# Fitting a minibinder to the charged face of HicA

One face of the HicA protein is crowded with arginines and lysines, with a few small hydrophobic residues among them. Those long side chains carry charge at the tip and greasy carbon along the stem, so a binder has to balance pairing with them against packing beside them. Nothing here has been made or tested: every structure and outcome is a prediction.

The HicA sequence: MDKDIADIIAWAEANQWTVKTTGDGYKRFYDPDDNYIVEYPNTPSNARRRMAALKVKLKNAGLQVPPPSKKEQRAMRNKLKKTETEGE

The starting binder, 68 residues forming two helices joined by a loop: SRAALRRMIERQIQFNRDILQFLDQEDANPNAQPDGGMTAGQQRQENQQLKRLVRRDIRRYRRLLRRL

Backbone model:
């Protein structure tokens, strides 16, 4: 499995998305409201384009792509807390 | 910090620009292999839809930068 797809799956699941694997090895992405968004085949014929399409469709459905690093995740959470405290 | 937030938004813009550049290159390449199950025309149509989404995201991120 491509490292990018594995990172994206882990990030999606951490953000309340569901990723199901079909019998053919396709990864199907469902958003937190259980809407089917996109699938990614186990062996894409044009992997660079299919990965780009996956990233765009996931971003369009509300998932941050690329997934932030752990350091970036903490920085984003701290900024959000400060905004809420300041009268969000 | 504001500087850290600005850098994160700029990284998002650059990420989107890289995708846009790649999709432009794919559409200009007569030898690009269609993704499984699509004709070359269908793939170009999908790529145009993807570029529209990417350009919209870039506009949204640039608007955010101006308000920082």
């Amino acid at each position: 499995m491509d490292k990018d797809i594995a990172d994206i799956i882990a990030w999606a699941e951490a953000n309340q998305w569901t990723v199901k694997t079909t019998g053919d090895g396709y990864k199907r992405f469902y958003d937190p409201d259980d809407n089917y968004i996109v699938e990614y085949p186990n062996t894409p014929s044009n992997a660079r384009r299919r990965m780009a399409a996956l990233k765009v469709k996931l971003k369009n459905a509300g998932l941050q792509v690329p997934p932030p690093s752990k350091k970036e995740q903490r920085a984003m959470r701290n900024k959000l807390k400060k905004t809420e405290t300041e009268g969000e | 910090s504001r500087a850290a937030l600005r850098r994160m938004i700029e990284r998002q813009i650059q990420f989107n620009r890289d995708i846009l550049q790649f999709l432009d290159q794919e559409d200009a390449n007569p030898n690009a292999q269609p993704d499984g199950g699509m004709t070359a025309g269908q793939q170009r149509q999908e790529n145009q839809q993807l570029k529209r989404l990417v350009r919209r995201d870039i506009r949204r991120y640039r608007r955010l930068l101006r308000r920082l």

Every substitution is in the binder. Each mutant is built from and compared with the reference, the best design up to that point.

## 1. F15->T, Q33->N, Q49->E

F15, in the first helix, rests against HicA's K55, V65 and P66. Loop residue Q33 hydrogen-bonds through its backbone to the target's N46, while Q49 has no lasting partner. Would this mutant lose its grip?

No, the predicted grip stays about the same, and the reference stands. T15 reaches only P66, and N33 keeps the backbone bond. A new hydrogen bond from binder N16 to target K59 may offset the lost packing.

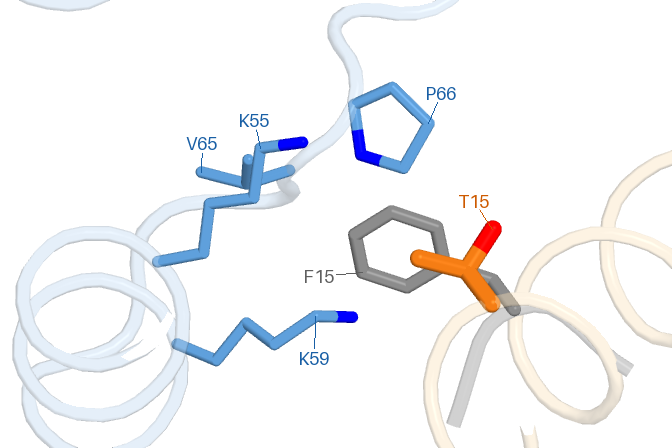
F15->T near HicA's K55, K59, V65 and P66, with the old side chain gray, the new one orange and target residues blue. Here and below, any dashes link polar atoms that lie close in one sampled model; a bond that most other predictions lack is treated as absent in the text.

## 2. Q33->L, E46->D, L50->K

Alongside Q33, this mutant changes the second helix, where E46 forms salt bridges with HicA's R49 and K57, and L50 nestles against A53, V56 and K57. Is it an upgrade?

No, it is a large predicted downgrade, with no reliable binding arrangement to inspect. Putting lysine on a hydrophobic patch flanked by positive charge is a plausible cause, though the other substitutions may contribute.

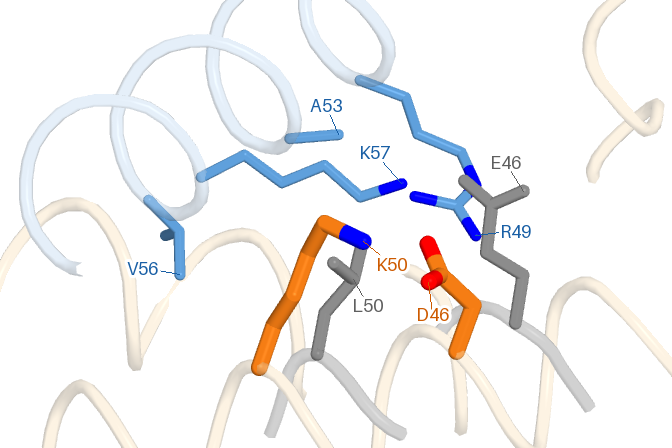
L50->K and E46->D with HicA's R49, A53, V56 and K57.

## 3. L5->A, E46->R, V54->A

L5 makes no sustained contact, E46 holds its salt bridges, and V54 touches HicA's V56. How does this mutant compare?

It probably underperforms the reference. R46 sits near the target's like-charged R50, and A54 no longer reaches V56. Repulsion and lost packing could both matter.

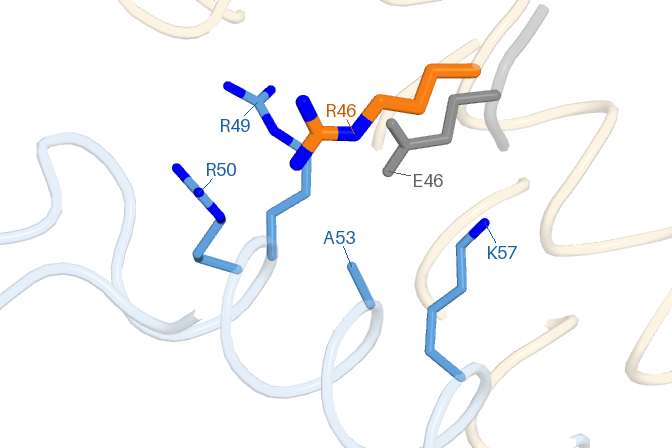
E46->R with HicA's R49, R50, A53 and K57.

## 4. N16->D, N29->D, D57->F

N16 and D57, on opposite helices, only graze HicA's K59, and N29 has no regular partner. Would this mutant outcompete the reference?

Yes, the prediction says it would, and all three substitutions carry forward. D16 forms a salt bridge with K59, F57 lies against V56, K59 and N60, and the binder's Y61 also settles against K59. The gain may come from serving both the lysine's charge and its stem.

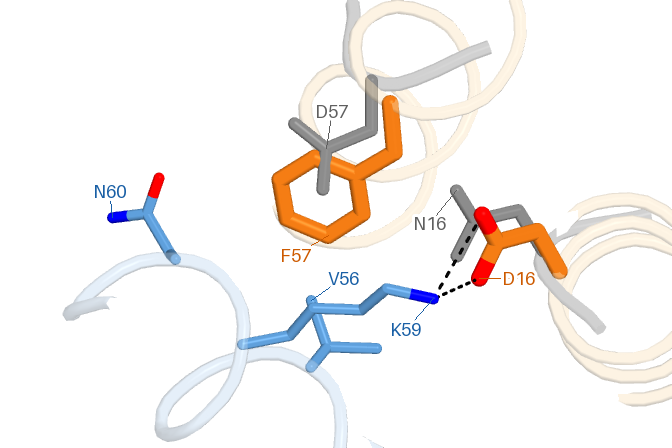
D57->F and N16->D with HicA's V56, K59 and N60.

## 5. L53->I

L53, in the second helix, leans on HicA's V56 and N60. Would its isomer make the binder better?

Probably not; predicted binding looks unchanged, so leucine stays for now. I53 keeps the same partners, suggesting that either shape fits, although binder F57 loses touch with V56.

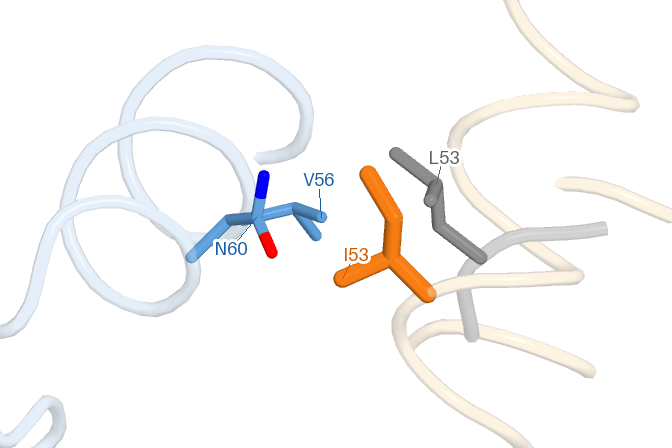
L53->I with HicA's V56 and N60.

## 6. R67->A

R67, near the binder's end, has no persistent contact with HicA. Which way does binding move?

Nowhere; it stays flat in the model, and the reference holds. Alanine finds no partner either, so this position appears to contribute little.

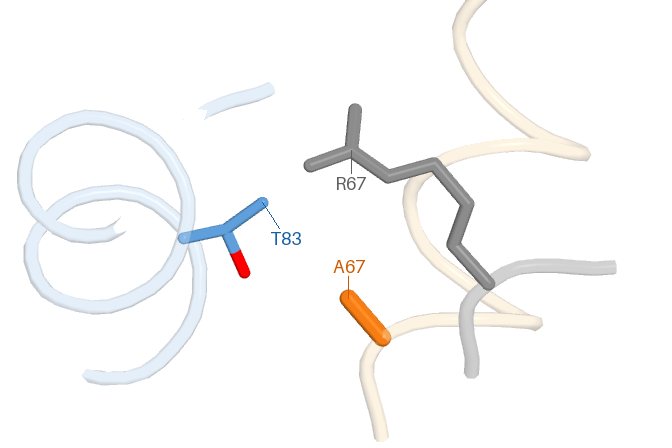
R67->A with HicA's T83.

## 7. F22->E, E26->Y, L53->I

In the first helix, F22 covers HicA's R48, R49 and A52, and E26 hydrogen-bonds to N46. L53 touches V56 and N60. Would this mutant's hold weaken?

No, it is predicted to tighten, making this the new reference. E22 lies along R48 and forms a salt bridge with it, while Y26 rests on N46 and R49. The binder's loop gives up backbone bonds to S45 and N46. Since I53 alone changed little, the exchange of acid and ring positions is the likelier explanation.

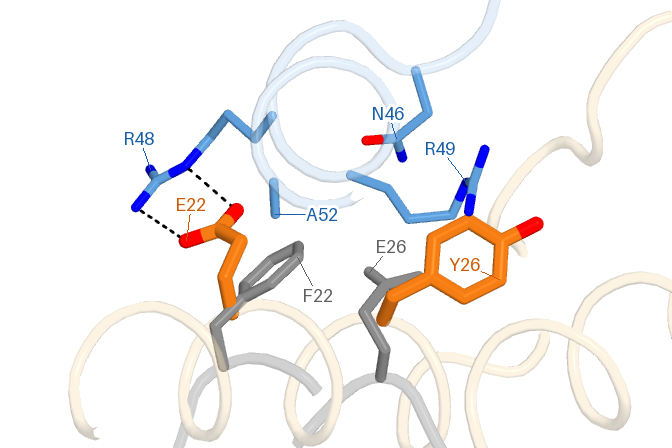
F22->E and E26->Y with HicA's N46, R48, R49 and A52.

## 8. D35->E

Loop residue D35 pairs with HicA's R49 and R50 and also lies against R50. Is a longer acid an upgrade?

No, the model calls it a sideways move, and D35 stays. Glutamate keeps the same interactions, perhaps because flexible arginines can accommodate either length.

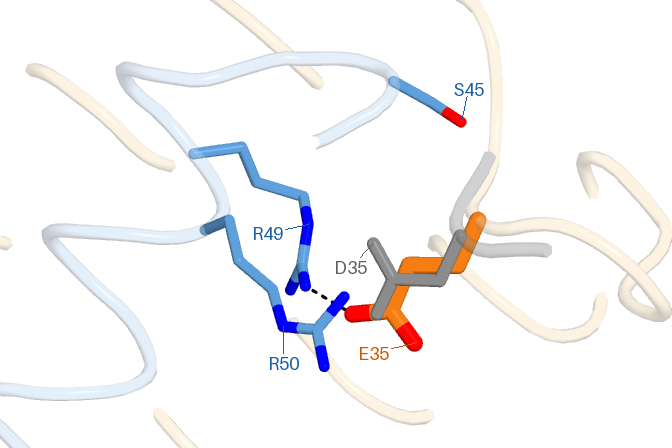
D35->E with HicA's S45, R49 and R50.

## 9. Q12->N, E22->F, Y26->Q

Q12 hydrogen-bonds to HicA's K59, E22 pairs with R48, and Y26 contacts N46 and R49. How does this combination measure up?

It probably matches the reference, which remains in place. F22 trades the salt bridge for packing across R48, R49 and A52. Compensation may come from hydrogen bonds: N12 reaches Q64 as well as K59, Q26 bonds to N46, and the loop regains backbone bonds.

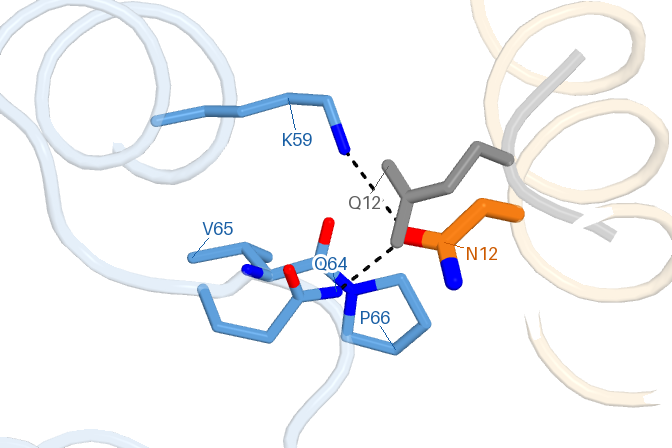
Q12->N with HicA's K59, Q64, V65 and P66.

## 10. Q12->L, E22->Y, N47->L

Q12 and E22 make polar contacts with HicA's K59 and R48, and N47, in the second helix, hydrogen-bonds to R49. Would this greasier mutant outcompete the reference?

No, it is predicted to lose. L12 touches P66 and Y22 spreads over R48, R49 and A52, bonding to R49's backbone, but L47 finds no partner. The new packing apparently fails to repay the lost polar interactions.

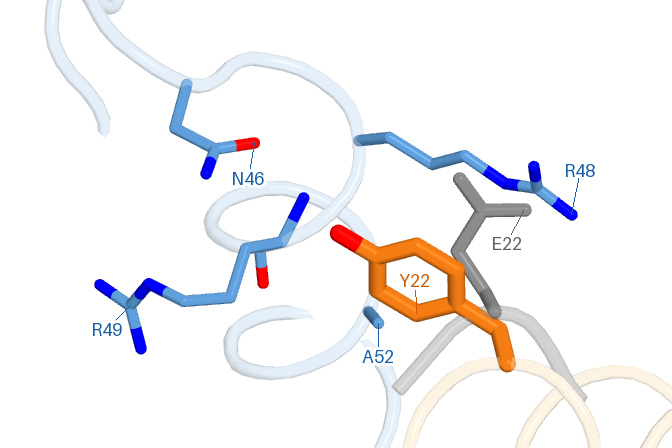
E22->Y with HicA's N46, R48, R49 and A52.

## 11. M8->R

M8, early in the first helix, touches HicA's M76. Would arginine make the binder better?

Probably, yes: predicted binding improves, and R8 joins the reference. The arginine merely brushes the target's Q64, so the contacts do not explain the gain.

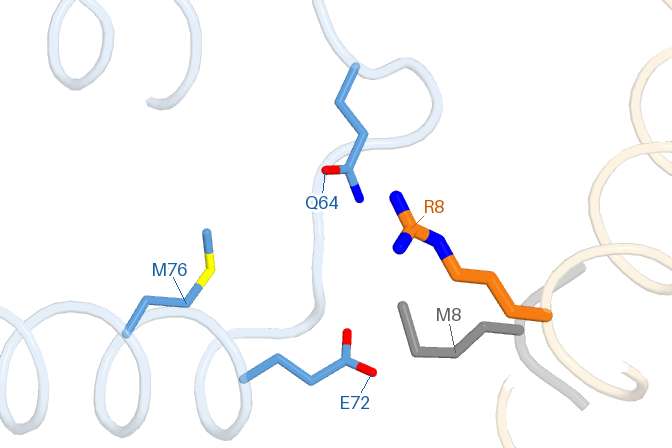
M8->R with HicA's Q64, E72 and M76.

## 12. N47->D

N47 hydrogen-bonds to HicA's R49. Which way does binding move with an acid here?

Downward, in the prediction. D47 does form a salt bridge with R49, as does binder E46, but D35 loses its packing against R50. With D35 already serving R49, more acid may crowd the site, and stripping water from a charged group is costly.

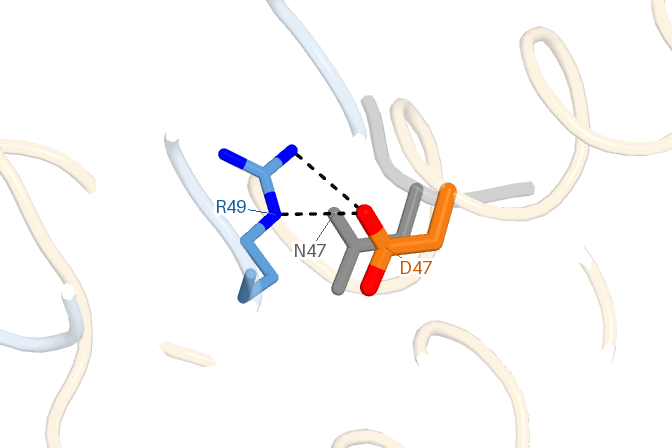
N47->D with HicA's R49.

## 13. F15->M, P34->L, Q43->D

F15 sits against HicA's K55, V65 and P66, P34 skims S45, and Q43 lies along R49. Would this mutant lose its grip?

Yes, the modelled grip loosens. M15 swaps K55 for K59, and L34 contacts R49 and R50, but D43 scarcely reaches R49. Binder D35 also loses its salt bridge to R49, so a disturbed loop may be responsible.

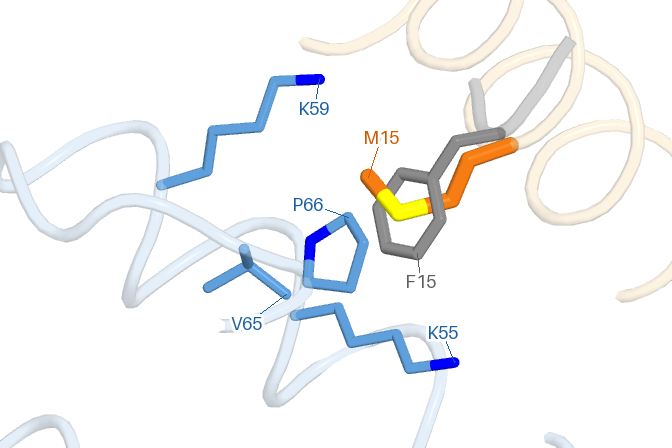
F15->M with HicA's K55, K59, V65 and P66.

## 14. A32->Y, E46->F, F57->W

A32 lightly touches HicA's N46, E46 pairs with K57, and F57 rests on K59 and N60. Are larger aromatics an upgrade?

No, predicted binding falls sharply. Y32 finds no partner, W57 adds contact with V56, and F46 touches K57 without balancing its charge. Binder N47 also loses its bond to R49. Every mutant replacing E46 has fared poorly, which hints at its importance, although none changes it alone.

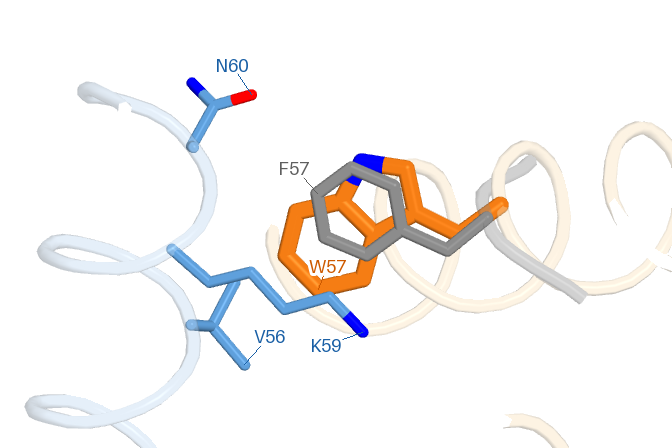
F57->W with HicA's V56, K59 and N60.

## 15. F15->T, E22->Y, F57->L

F15 covers HicA's K55, V65 and P66, E22 engages R48 and A52, and F57 contacts K59 and N60. How does this mutant fare?

It probably underperforms the reference. T15 keeps only P66, L57 keeps only K59, and Y22 gains contact with R49 but forfeits the salt bridge. Binder Y61 also lets go of K59. Since T15 was tolerated earlier, the other substitutions may matter more.

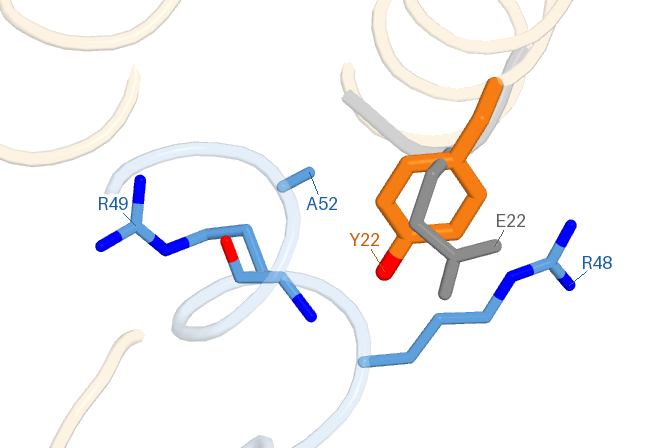
E22->Y with HicA's R48, R49 and A52.

## 16. E22->F

E22 touches HicA's A52 and pairs with R48. Would phenylalanine, with nothing else changed, outcompete it?

No, it is expected to lose. F22 covers R48, R49 and A52, but the salt bridge disappears, and binder Y26 trades packing against N46 for a hydrogen bond. Glutamate seems the better partner for Y26; mutant 9, which tolerated F22, also changed positions 12 and 26.

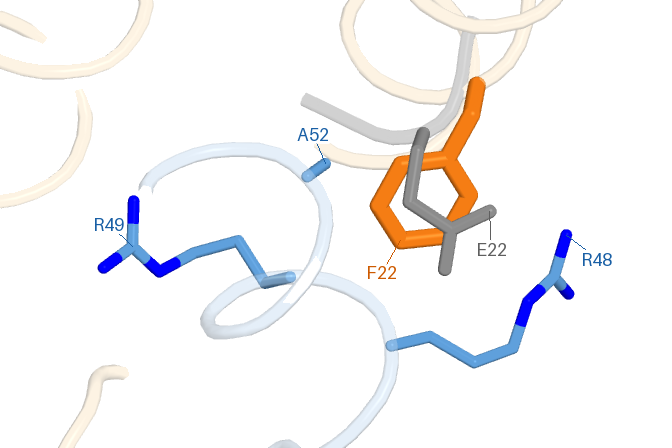
E22->F with HicA's R48, R49 and A52.

## What HicA wants from a binder

The best design is mutant 11, carrying M8->R, N16->D, F22->E, E26->Y, N29->D, L53->I and D57->F. It is predicted to bind far better than the start, with a confidently modelled interface.

Its sequence: SRAALRRRIERQIQFDRDILQELDQYDADPNAQPDGGMTAGQQRQENQQLKRIVRRFIRRYRRLLRRL

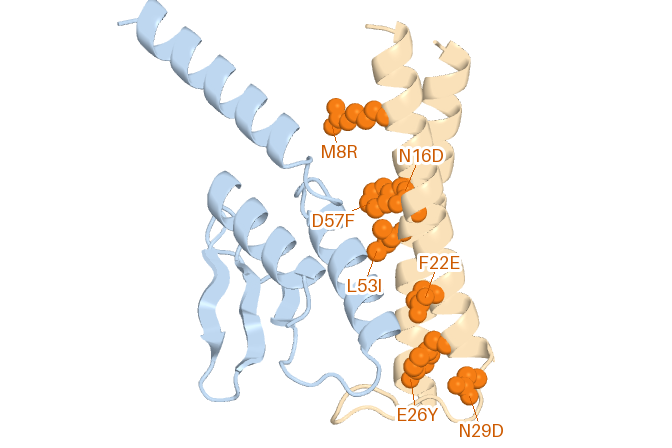
The final complex, with HicA pale blue, the binder pale orange and side chains that differ from the start as orange spheres.

The predictions favor a hydrophobic center edged by well-placed acids. Binder I19, L50, V54 and either isoleucine or leucine at 53 surround HicA's V56. The target's K59 takes an acid at 16, rings at 57 and 61, and an amide at 12. F15 covers the V65 and P66 patch, though it seems less essential.

Elsewhere, the models favor E22 facing the target's R48, Y26 against N46 and R49, either acid at 35 for R49 and R50, and E46 facing K57. Neutral asparagine suits position 47, and arginine helps at 8 for unclear reasons.

They argue against positive charge at 46 or 50 and against trading polar partners for bulk, though that evidence comes mostly from combined substitutions. They also warn against adding acid indiscriminately: even on this positive surface, a new salt bridge can accompany weaker predicted binding.